Editing a minibinder against a Kryptobacter tengchongensis protein

The target is a Por secretion system C-terminal sorting domain-containing protein from Kryptobacter tengchongensis.

Target sequence: MTPVVTSIKDQKSEIFPKDFEINVYPNPFNSTTNINVFLPIDSFLKIEIYNLLGQKIHNLVDEKLTQGSHKFLFSPGAIASGVYILKVEVTSKDEKNLKLMRKIVLIK

Starting binder, 91 residues: PTLAEKIADAAIEAIEEGGGNMTLEDAGPAFTKAMLELAGDKFNEMSLRELRNFYQEIRNTVDERLEDPRLRRIAVAALDAMIAELDRQLQ

This is the structural model for those sequences.
């Protein structure tokens, strides 16, 4: 279960999570990692990659997506080994905007 | 309080929550997360020189306000590394 900064546990469900989920695997990664996202409802998804200085290095996802699971490949190419921040924003009409950030580690 | 102070205080809180598990590898991301959450698009408009000075302000605030000596050393080391990278880019 990935940590979600703004997520709260939904007590109405006997089997969870039925909420937004994100998993980045492998992490650390050598050249390519998978960003797996579960959307509990049709949502606008934005995923950006930042270096530790806060500079944006990649716009990975910026689109409306249907409910369900989505997989995105991140292959940054010619960037230095190090720690990067995955910034995720999810907007749906039935809930508040969700924002979260995840550490990802590139080891070439 | 200045934006840098707000960011420093937010990151200090996150670092203190990490407690004994906090590492240098974790501290850099804590500052970057706080900056991205609190500064929004404002810091995207900074020059590299301005960003370097901004991180210096955050570093000074952390050195002043983070009371636990172990966590302070970790946090300051992370910020010093980030400032050093900005200095390299400014050459």
């Amino acid at each position: 279960m990935t940590p979600v900064v703004t997520s709260i546990k939904d007590q109405k469900s006997e089997i969870f999570p039925k909420d937004f989920e994100i998993n980045v695997y492998p992490n650390p990664f050598n050249s390519t990692t998978n960003i797996n996202v579960f959307l509990p409802i049709d949502s606008f998804l934005k995923i950006e990659i930042y270096n530790l200085l806060g500079q944006k290095i990649h716009n990975l996802v910026d689109e409306k997506l249907t409910q369900g699971s989505h997989k995105f490949l991140f292959s940054p190419g010619a960037i230095a080994s190090g720690v990067y921040i995955l910034k995720v924003e999810v907007t749906s009409k039935d809930e508040k905007n969700l924002k979260l950030m995840r550490k990802i580690v590139l080891i070439k | 309080p200045t934006l840098a102070e707000k960011i420093a205080d937010a990151a200090i809180e996150a670092i203190e929550e990490g407690g004994g598990n906090m590492t240098l590898e974790d501290a850099g991301p804590a500052f970057t997360k706080a900056m991205l959450e609190l500064a929004g698009d404002k810091f995207n408009e900074m020059s590299l020189r301005e960003l370097r000075n901004f991180y210096q302000e955050i570093r000074n605030t952390v050195d002043e306000r983070l009371e636990d000596p172990r966590l302070r050393r970790i946090a300051v080391a992370a910020l010093d590394a980030m400032i050093a990278e900005l200095d390299r880019q400014l050459q």

The site on the target combines strand residues Tyr50, Val83, Ile85, Lys87, Lys99, Met101, Arg102 and Lys103 with a loop of Asn51, Leu52, Leu53, Gly54 and Gln55. The helical starting binder has no reliable placement on the target. Every structure, gain, loss and neutral result here is a computational estimate, not a measurement. Each candidate edits the binder and is compared with its parent, the best design so far.

1. How does Glu37Tyr/Ala39Gly, in helix 2, compare with the start? Prediction: The calculation favors it, and both edits are kept. The binder now takes a defined position, with its Tyr37 against target Met101, while its Gly39 makes no lasting contact. An aromatic ring plausibly suits methionine's nonpolar side chain better than a carboxylate does, although neither edit is tested alone.

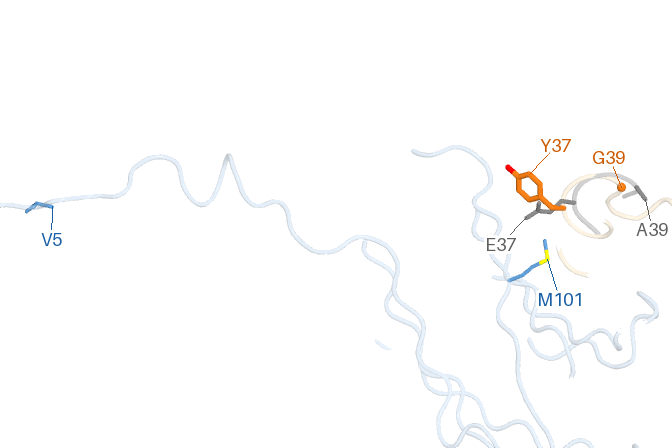
Glu37Tyr/Ala39Gly with target Val5 and Met101, showing old side chains in gray, new ones in orange and target residues in blue. Each close-up shows one of several predicted models, with close polar atoms joined by dashes; only those that persist from model to model count as bonds in the text.

2. What follows from Leu36Met/Tyr37Phe, also in helix 2? Prediction: The pair is strongly disfavored and is dropped. Binder Leu36 had rested against target Tyr50, Ile85 and Met101, and binder Tyr37 against that same methionine; now the complex cannot be modelled with confidence. Both edits are conservative, yet leucine's branched shape, tyrosine's polar group or both may matter.

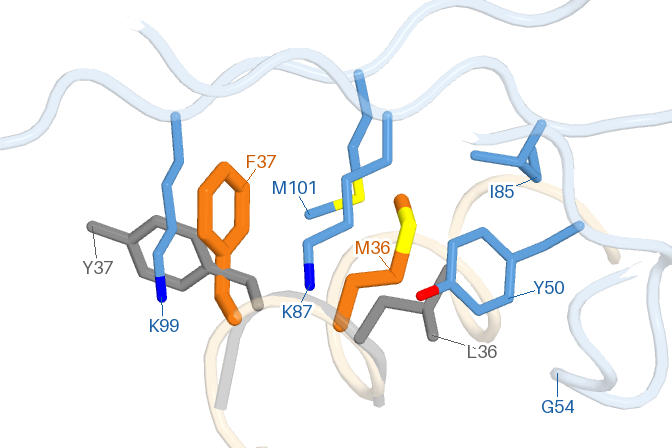
Leu36Met/Tyr37Phe overlaid on the earlier pose, with target Tyr50, Gly54, Ile85, Lys87, Lys99 and Met101.

3. How does Asn44Ser/Leu86Phe, in helices 3 and 5, fare? Prediction: The calculation disfavors it heavily, so neither edit stays. Before, binder Asn44 grazed target Lys56 and binder Leu86 lay against target Leu53; afterward, no dependable placement is found. A phenyl ring may be too bulky there, but the serine could also contribute.

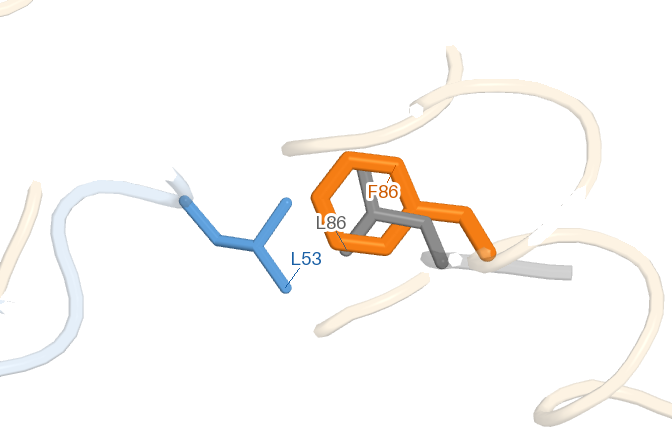
Leu86Phe overlaid on the earlier pose, with target Leu53.

4. What does Lys33Asp do in helix 2? Prediction: It is strongly disfavored and is discarded. Binder Lys33 had leaned on target Ile85 and Met101, presumably through the hydrocarbon part of its side chain. With aspartate, the placement becomes uncertain, perhaps because this short residue offers little nonpolar surface and holds its charge close to a hydrophobic patch.

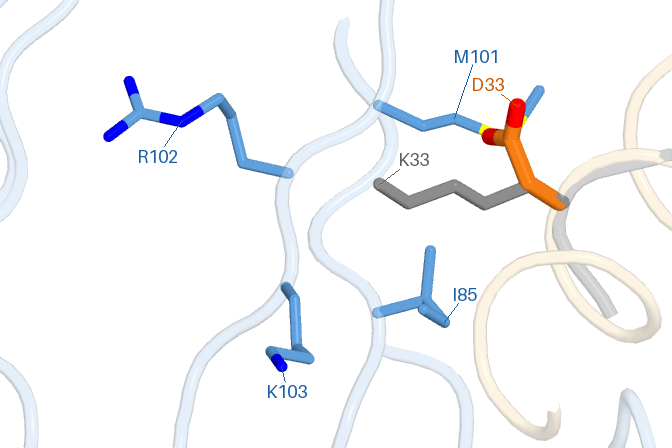
Lys33Asp overlaid on the earlier pose, with target Ile85, Met101, Arg102 and Lys103.

5. What does Lys33Met do at the same position? Prediction: This edit is favored and joins the best design so far. Binder Met33 keeps the contacts with target Ile85 and Met101 and adds target Lys103. Methionine is long and flexible like lysine but uncharged, which probably suits this patch.

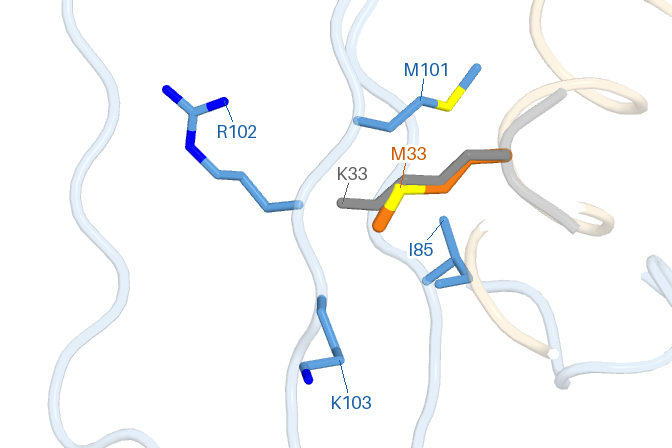
Lys33Met with target Ile85, Met101, Arg102 and Lys103.

6. Where does Met82Gln, in helix 5, leave the design? Prediction: It is disfavored by a wide margin, and methionine stays. Binder Met82 had touched target Leu52 and Leu53, whereas the edited binder finds no convincing position. Glutamine is similar in size, so its polar amide is the likely mismatch beside these leucines.

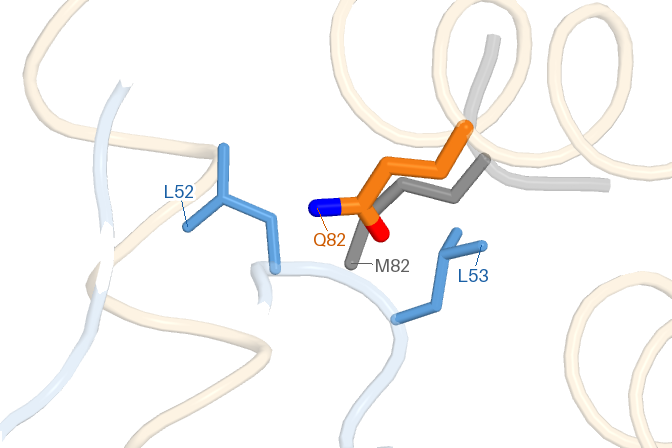
Met82Gln with target Leu52 and Leu53.

7. What is the effect of Tyr55Ala/Glu85Ile, in helices 4 and 5? Prediction: The calculation strongly disfavors the pair, which is set aside. Binder Tyr55 had pressed against target Leu53 and hydrogen-bonded to its backbone, while binder Glu85 only brushed it. No reliable complex remains. Alanine can replace neither ring nor hydroxyl, a plausible cause that cannot be separated from the second edit.

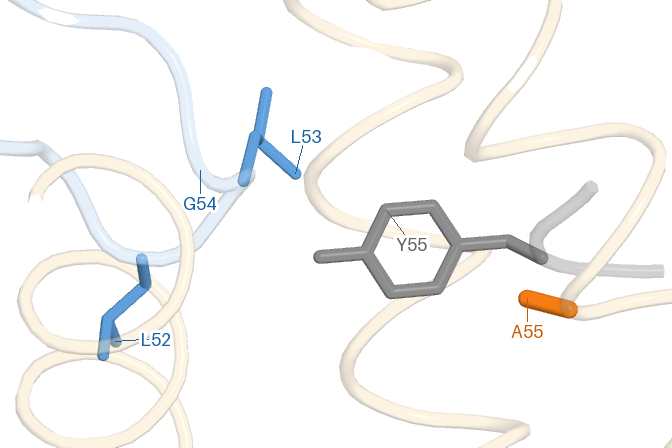
Tyr55Ala overlaid on the earlier pose, with target Leu52, Leu53 and Gly54.

8. How is Tyr37Glu/Asn60Asp, in helices 2 and 4, judged? Prediction: This candidate is heavily disfavored and goes no further. Binder Tyr37 had contacted target Lys99 and Met101, with a backbone hydrogen bond to the lysine; binder Asn60 had no consistent partner. The placement is again unresolved, as in the starting design, which also carries Glu37. That casts suspicion on losing the ring without clearing the new aspartate.

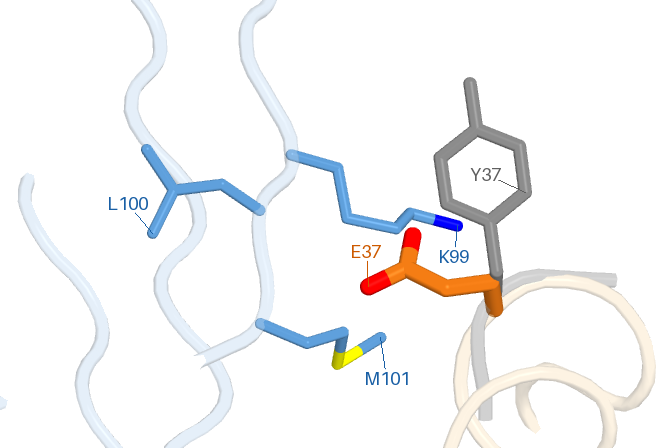
Tyr37Glu overlaid on the earlier pose, with target Lys99, Leu100 and Met101.

9. What comes of Pro29Lys/Tyr55Gln, in helices 2 and 4? Prediction: The calculation disfavors it sharply, and both edits are dropped. Binder Pro29 had met target Leu52 and Lys103, and binder Tyr55 had held target Leu53; now the binder cannot be placed securely. Repulsion between lysines, loss of the aromatic ring or both could be responsible.

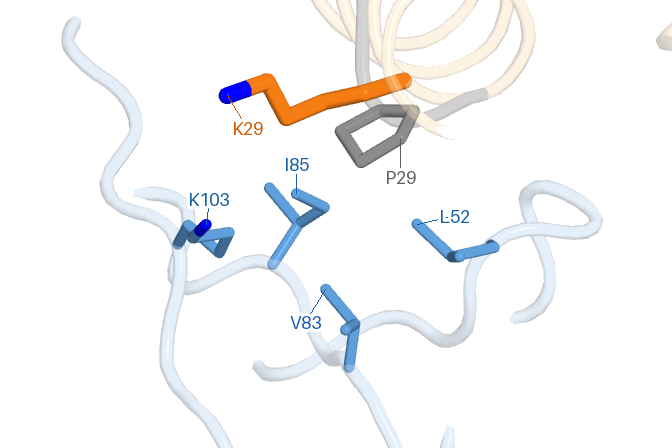
Pro29Lys with target Leu52, Val83, Ile85 and Lys103.

10. How does Leu24Met, in helix 2, fare? Prediction: It is favored by the calculation and carried forward. Neither side chain makes a persistent contact with the target, so the interface contacts do not explain the gain.

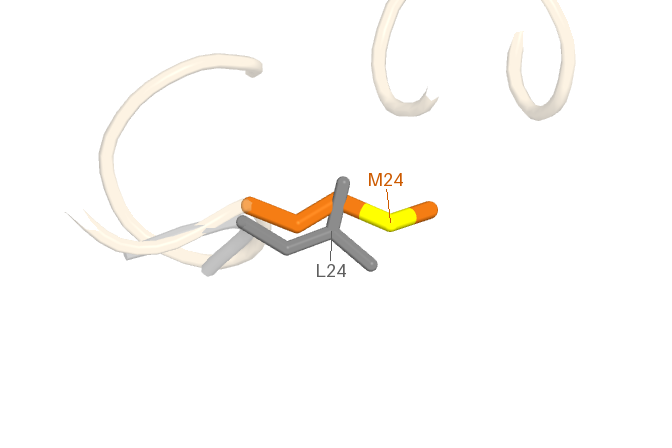
Leu24Met with the old binder overlaid on the new pose and no target residue near enough to draw.

11. What follows from Ala10Leu/Leu48Arg, in helices 1 and 4? Prediction: The calculation is essentially indifferent, and the edits are not adopted. Binder position 10 still has no stable target contact, and position 48 skims target Gln55 as either residue. Elsewhere, binder Met35 gains a contact with target Gly54, without evident net benefit.

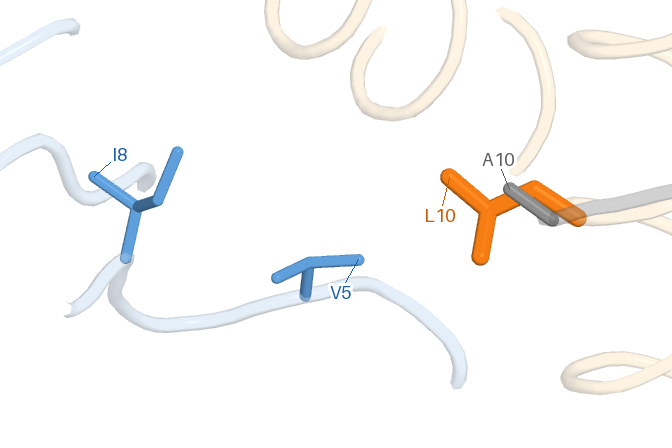
Ala10Leu with target Val5 and Ile8.

12. What does Met22Ile do in a binder loop? Prediction: It is strongly disfavored, so methionine remains. Neither residue steadily touches the target, yet the binder shifts. Target Lys103 loses its salt bridge to binder Asp26 and its contact with binder Pro29, and binder Thr32 leaves target Ile85. Isoleucine branches close to the backbone and may reshape the loop leading into helix 2.

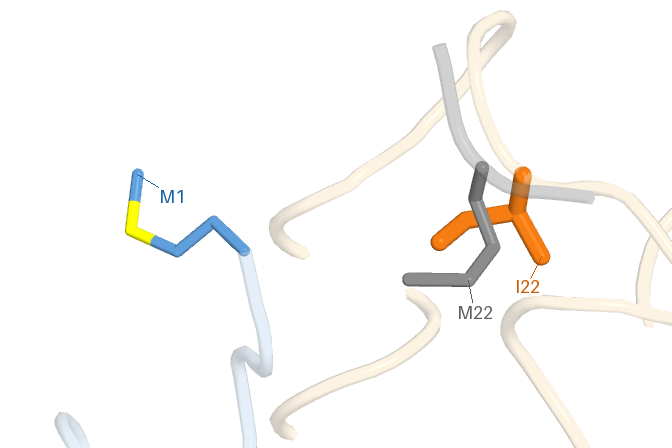
Met22Ile with target Met1.

13. What is the effect of Gly28Ala/Pro29Val, in helix 2? Prediction: The calculation favors this candidate, making it the best design so far. Binder position 28 still grazes target Leu52, and binder Val29 keeps proline's contact with that leucine but not with target Lys103. Binder Glu25 and Met35 gain target Val83 and Gly54, respectively. Binder Asp26 loses its salt bridge to target Lys103, while binder Thr32 and Met82 part from target Ile85 and Leu52, respectively. Replacing glycine and proline may steady the helix, though neither edit can be credited alone.

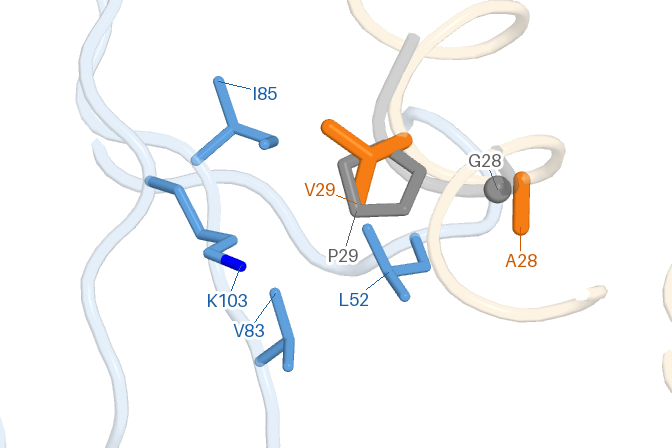
Gly28Ala/Pro29Val with target Leu52, Val83, Ile85 and Lys103.

14. How is Glu25Lys, in helix 2, judged? Prediction: It is heavily disfavored and is not retained. Both side chains lie against target Val83, so the contacts leave the result unexplained. One possibility is that the charge reversal suits a lysine-rich site poorly.

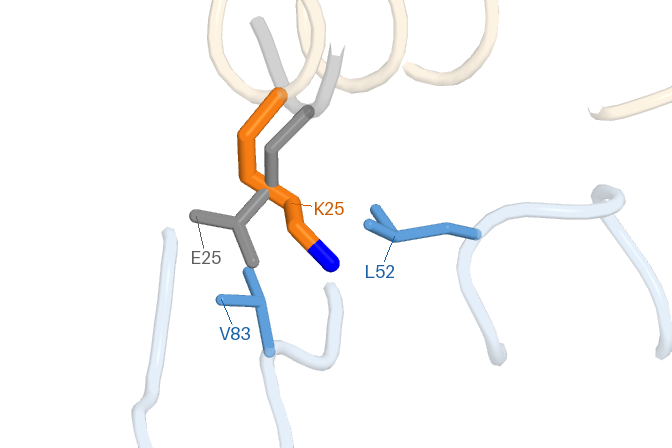
Glu25Lys with target Leu52 and Val83.

15. What comes of Tyr37Trp/Leu86Ile, in helices 2 and 5? Prediction: The result is roughly neutral, and the best design so far stands. Binder Trp37 preserves the contacts with target Lys99 and Met101, including the backbone hydrogen bond, and binder Ile86 still meets target Leu53. Another aromatic with a polar group and a leucine isomer appear acceptable, at least together.

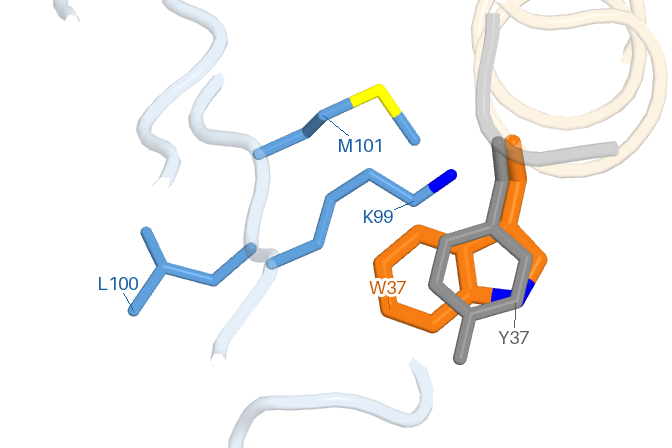
Tyr37Trp with target Lys99, Leu100 and Met101.

16. Where does Val29Glu, in helix 2, leave the design? Prediction: The calculation strongly disfavors it, and valine stays. Binder Glu29 keeps target Leu52, adds target Val83 and Lys103, and forms a salt bridge with that lysine, while binder Met33 loses target Arg102. The cost of stripping water from a carboxylate among nonpolar residues may outweigh the new pairing.

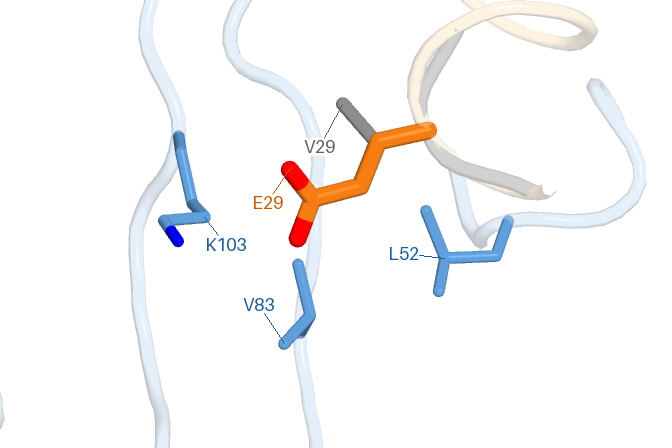
Val29Glu with target Leu52, Val83 and Lys103, the old binder overlaid on the new pose.

17. What does Val29Phe do at that position? Prediction: It is disfavored, though less severely than glutamate, and is dropped. The ring extends valine's contact with target Leu52 to target Val83, Ile85 and Lys103. Binder Thr32 regains target Ile85, but binder Met33 again loses target Arg102. A larger residue may disturb how the helix sits even as it touches more of the target.

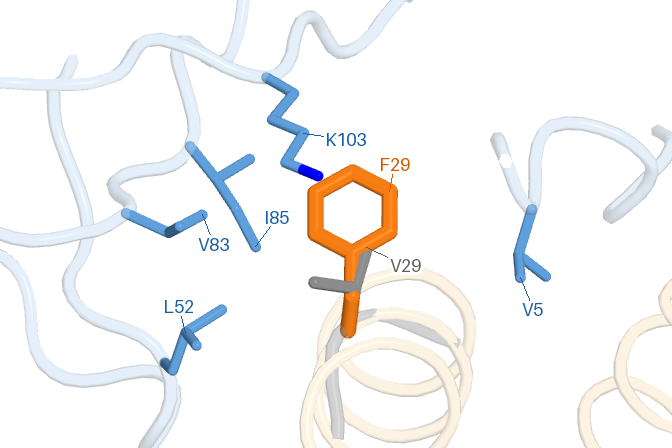
Val29Phe with target Val5, Leu52, Val83, Ile85 and Lys103, the old binder overlaid on the new pose.

18. How does Met33Lys/Gln89Met, in helices 2 and 5, fare? Prediction: The pair is strongly disfavored and is discarded. Where binder Met33 reached target Ile85, Met101, Arg102 and Lys103, lysine retains only Met101. Binder Gln89 had hydrogen-bonded to target Gln55; methionine merely brushes target Leu53 and Gln55. Binder Val29 and Met35 also lose target Leu52 and Gly54, respectively, and binder Tyr37 loses its backbone hydrogen bond to target Lys99. Reversing candidate 5 probably costs something, and removing the glutamine amide may add to it.

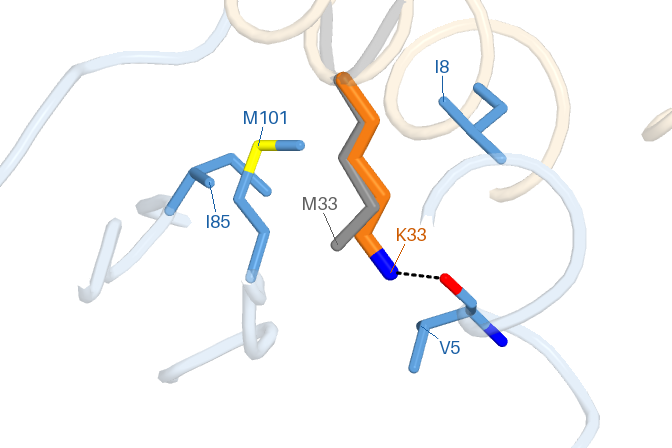
Met33Lys with target Val5, Ile8, Ile85 and Met101, the old binder overlaid on the new pose.

The best design overall is candidate 13, carrying Leu24Met/Gly28Ala/Pro29Val/Lys33Met/Glu37Tyr/Ala39Gly. The calculation greatly favors it over the start and models its interface with confidence.

Final sequence: PTLAEKIADAAIEAIEEGGGNMTMEDAAVAFTMAMLYLGGDKFNEMSLRELRNFYQEIRNTVDERLEDPRLRRIAVAALDAMIAELDRQLQ

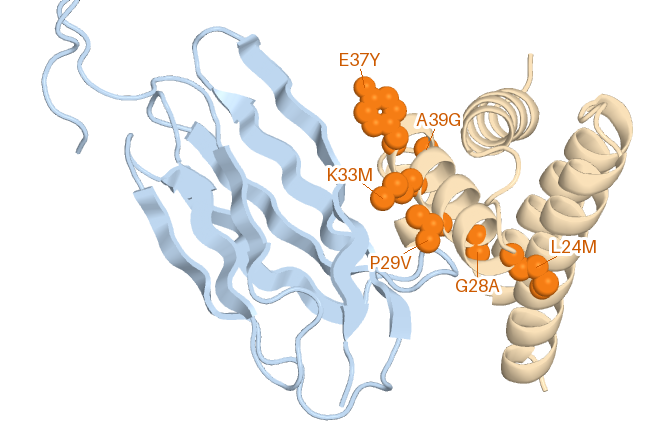
The final complex, with the target pale blue, the binder pale orange and side chains that differ from the start as orange spheres.

Against this target, the predictions favor a largely nonpolar face on binder helix 2. Long, uncharged Met33 and branched Leu36 on the binder cover target Ile85 and Met101. Binder position 37 suits tyrosine, or apparently tryptophan, against target Lys99 and Met101. At binder position 29, compact valine beside target Leu52 is preferred to glutamate or phenylalanine, and binder Thr32 hydrogen-bonds to that leucine's backbone.

Around target Leu53, the favored binder places aromatic Tyr55, which also hydrogen-bonds to the loop backbone, together with nonpolar Met82 and Leu86 and the side chain of Glu85. Binder Gln89 supplies a hydrogen-bonding partner for target Gln55.

In the binder, the predictions argue against charge at position 33, a polar amide at 82, lysine at 25 and isoleucine at loop position 22. Evidence against losing the rings at 37 and 55, or enlarging 86, comes only from paired edits. Extra contacts, even a salt bridge, do not by themselves improve predicted binding.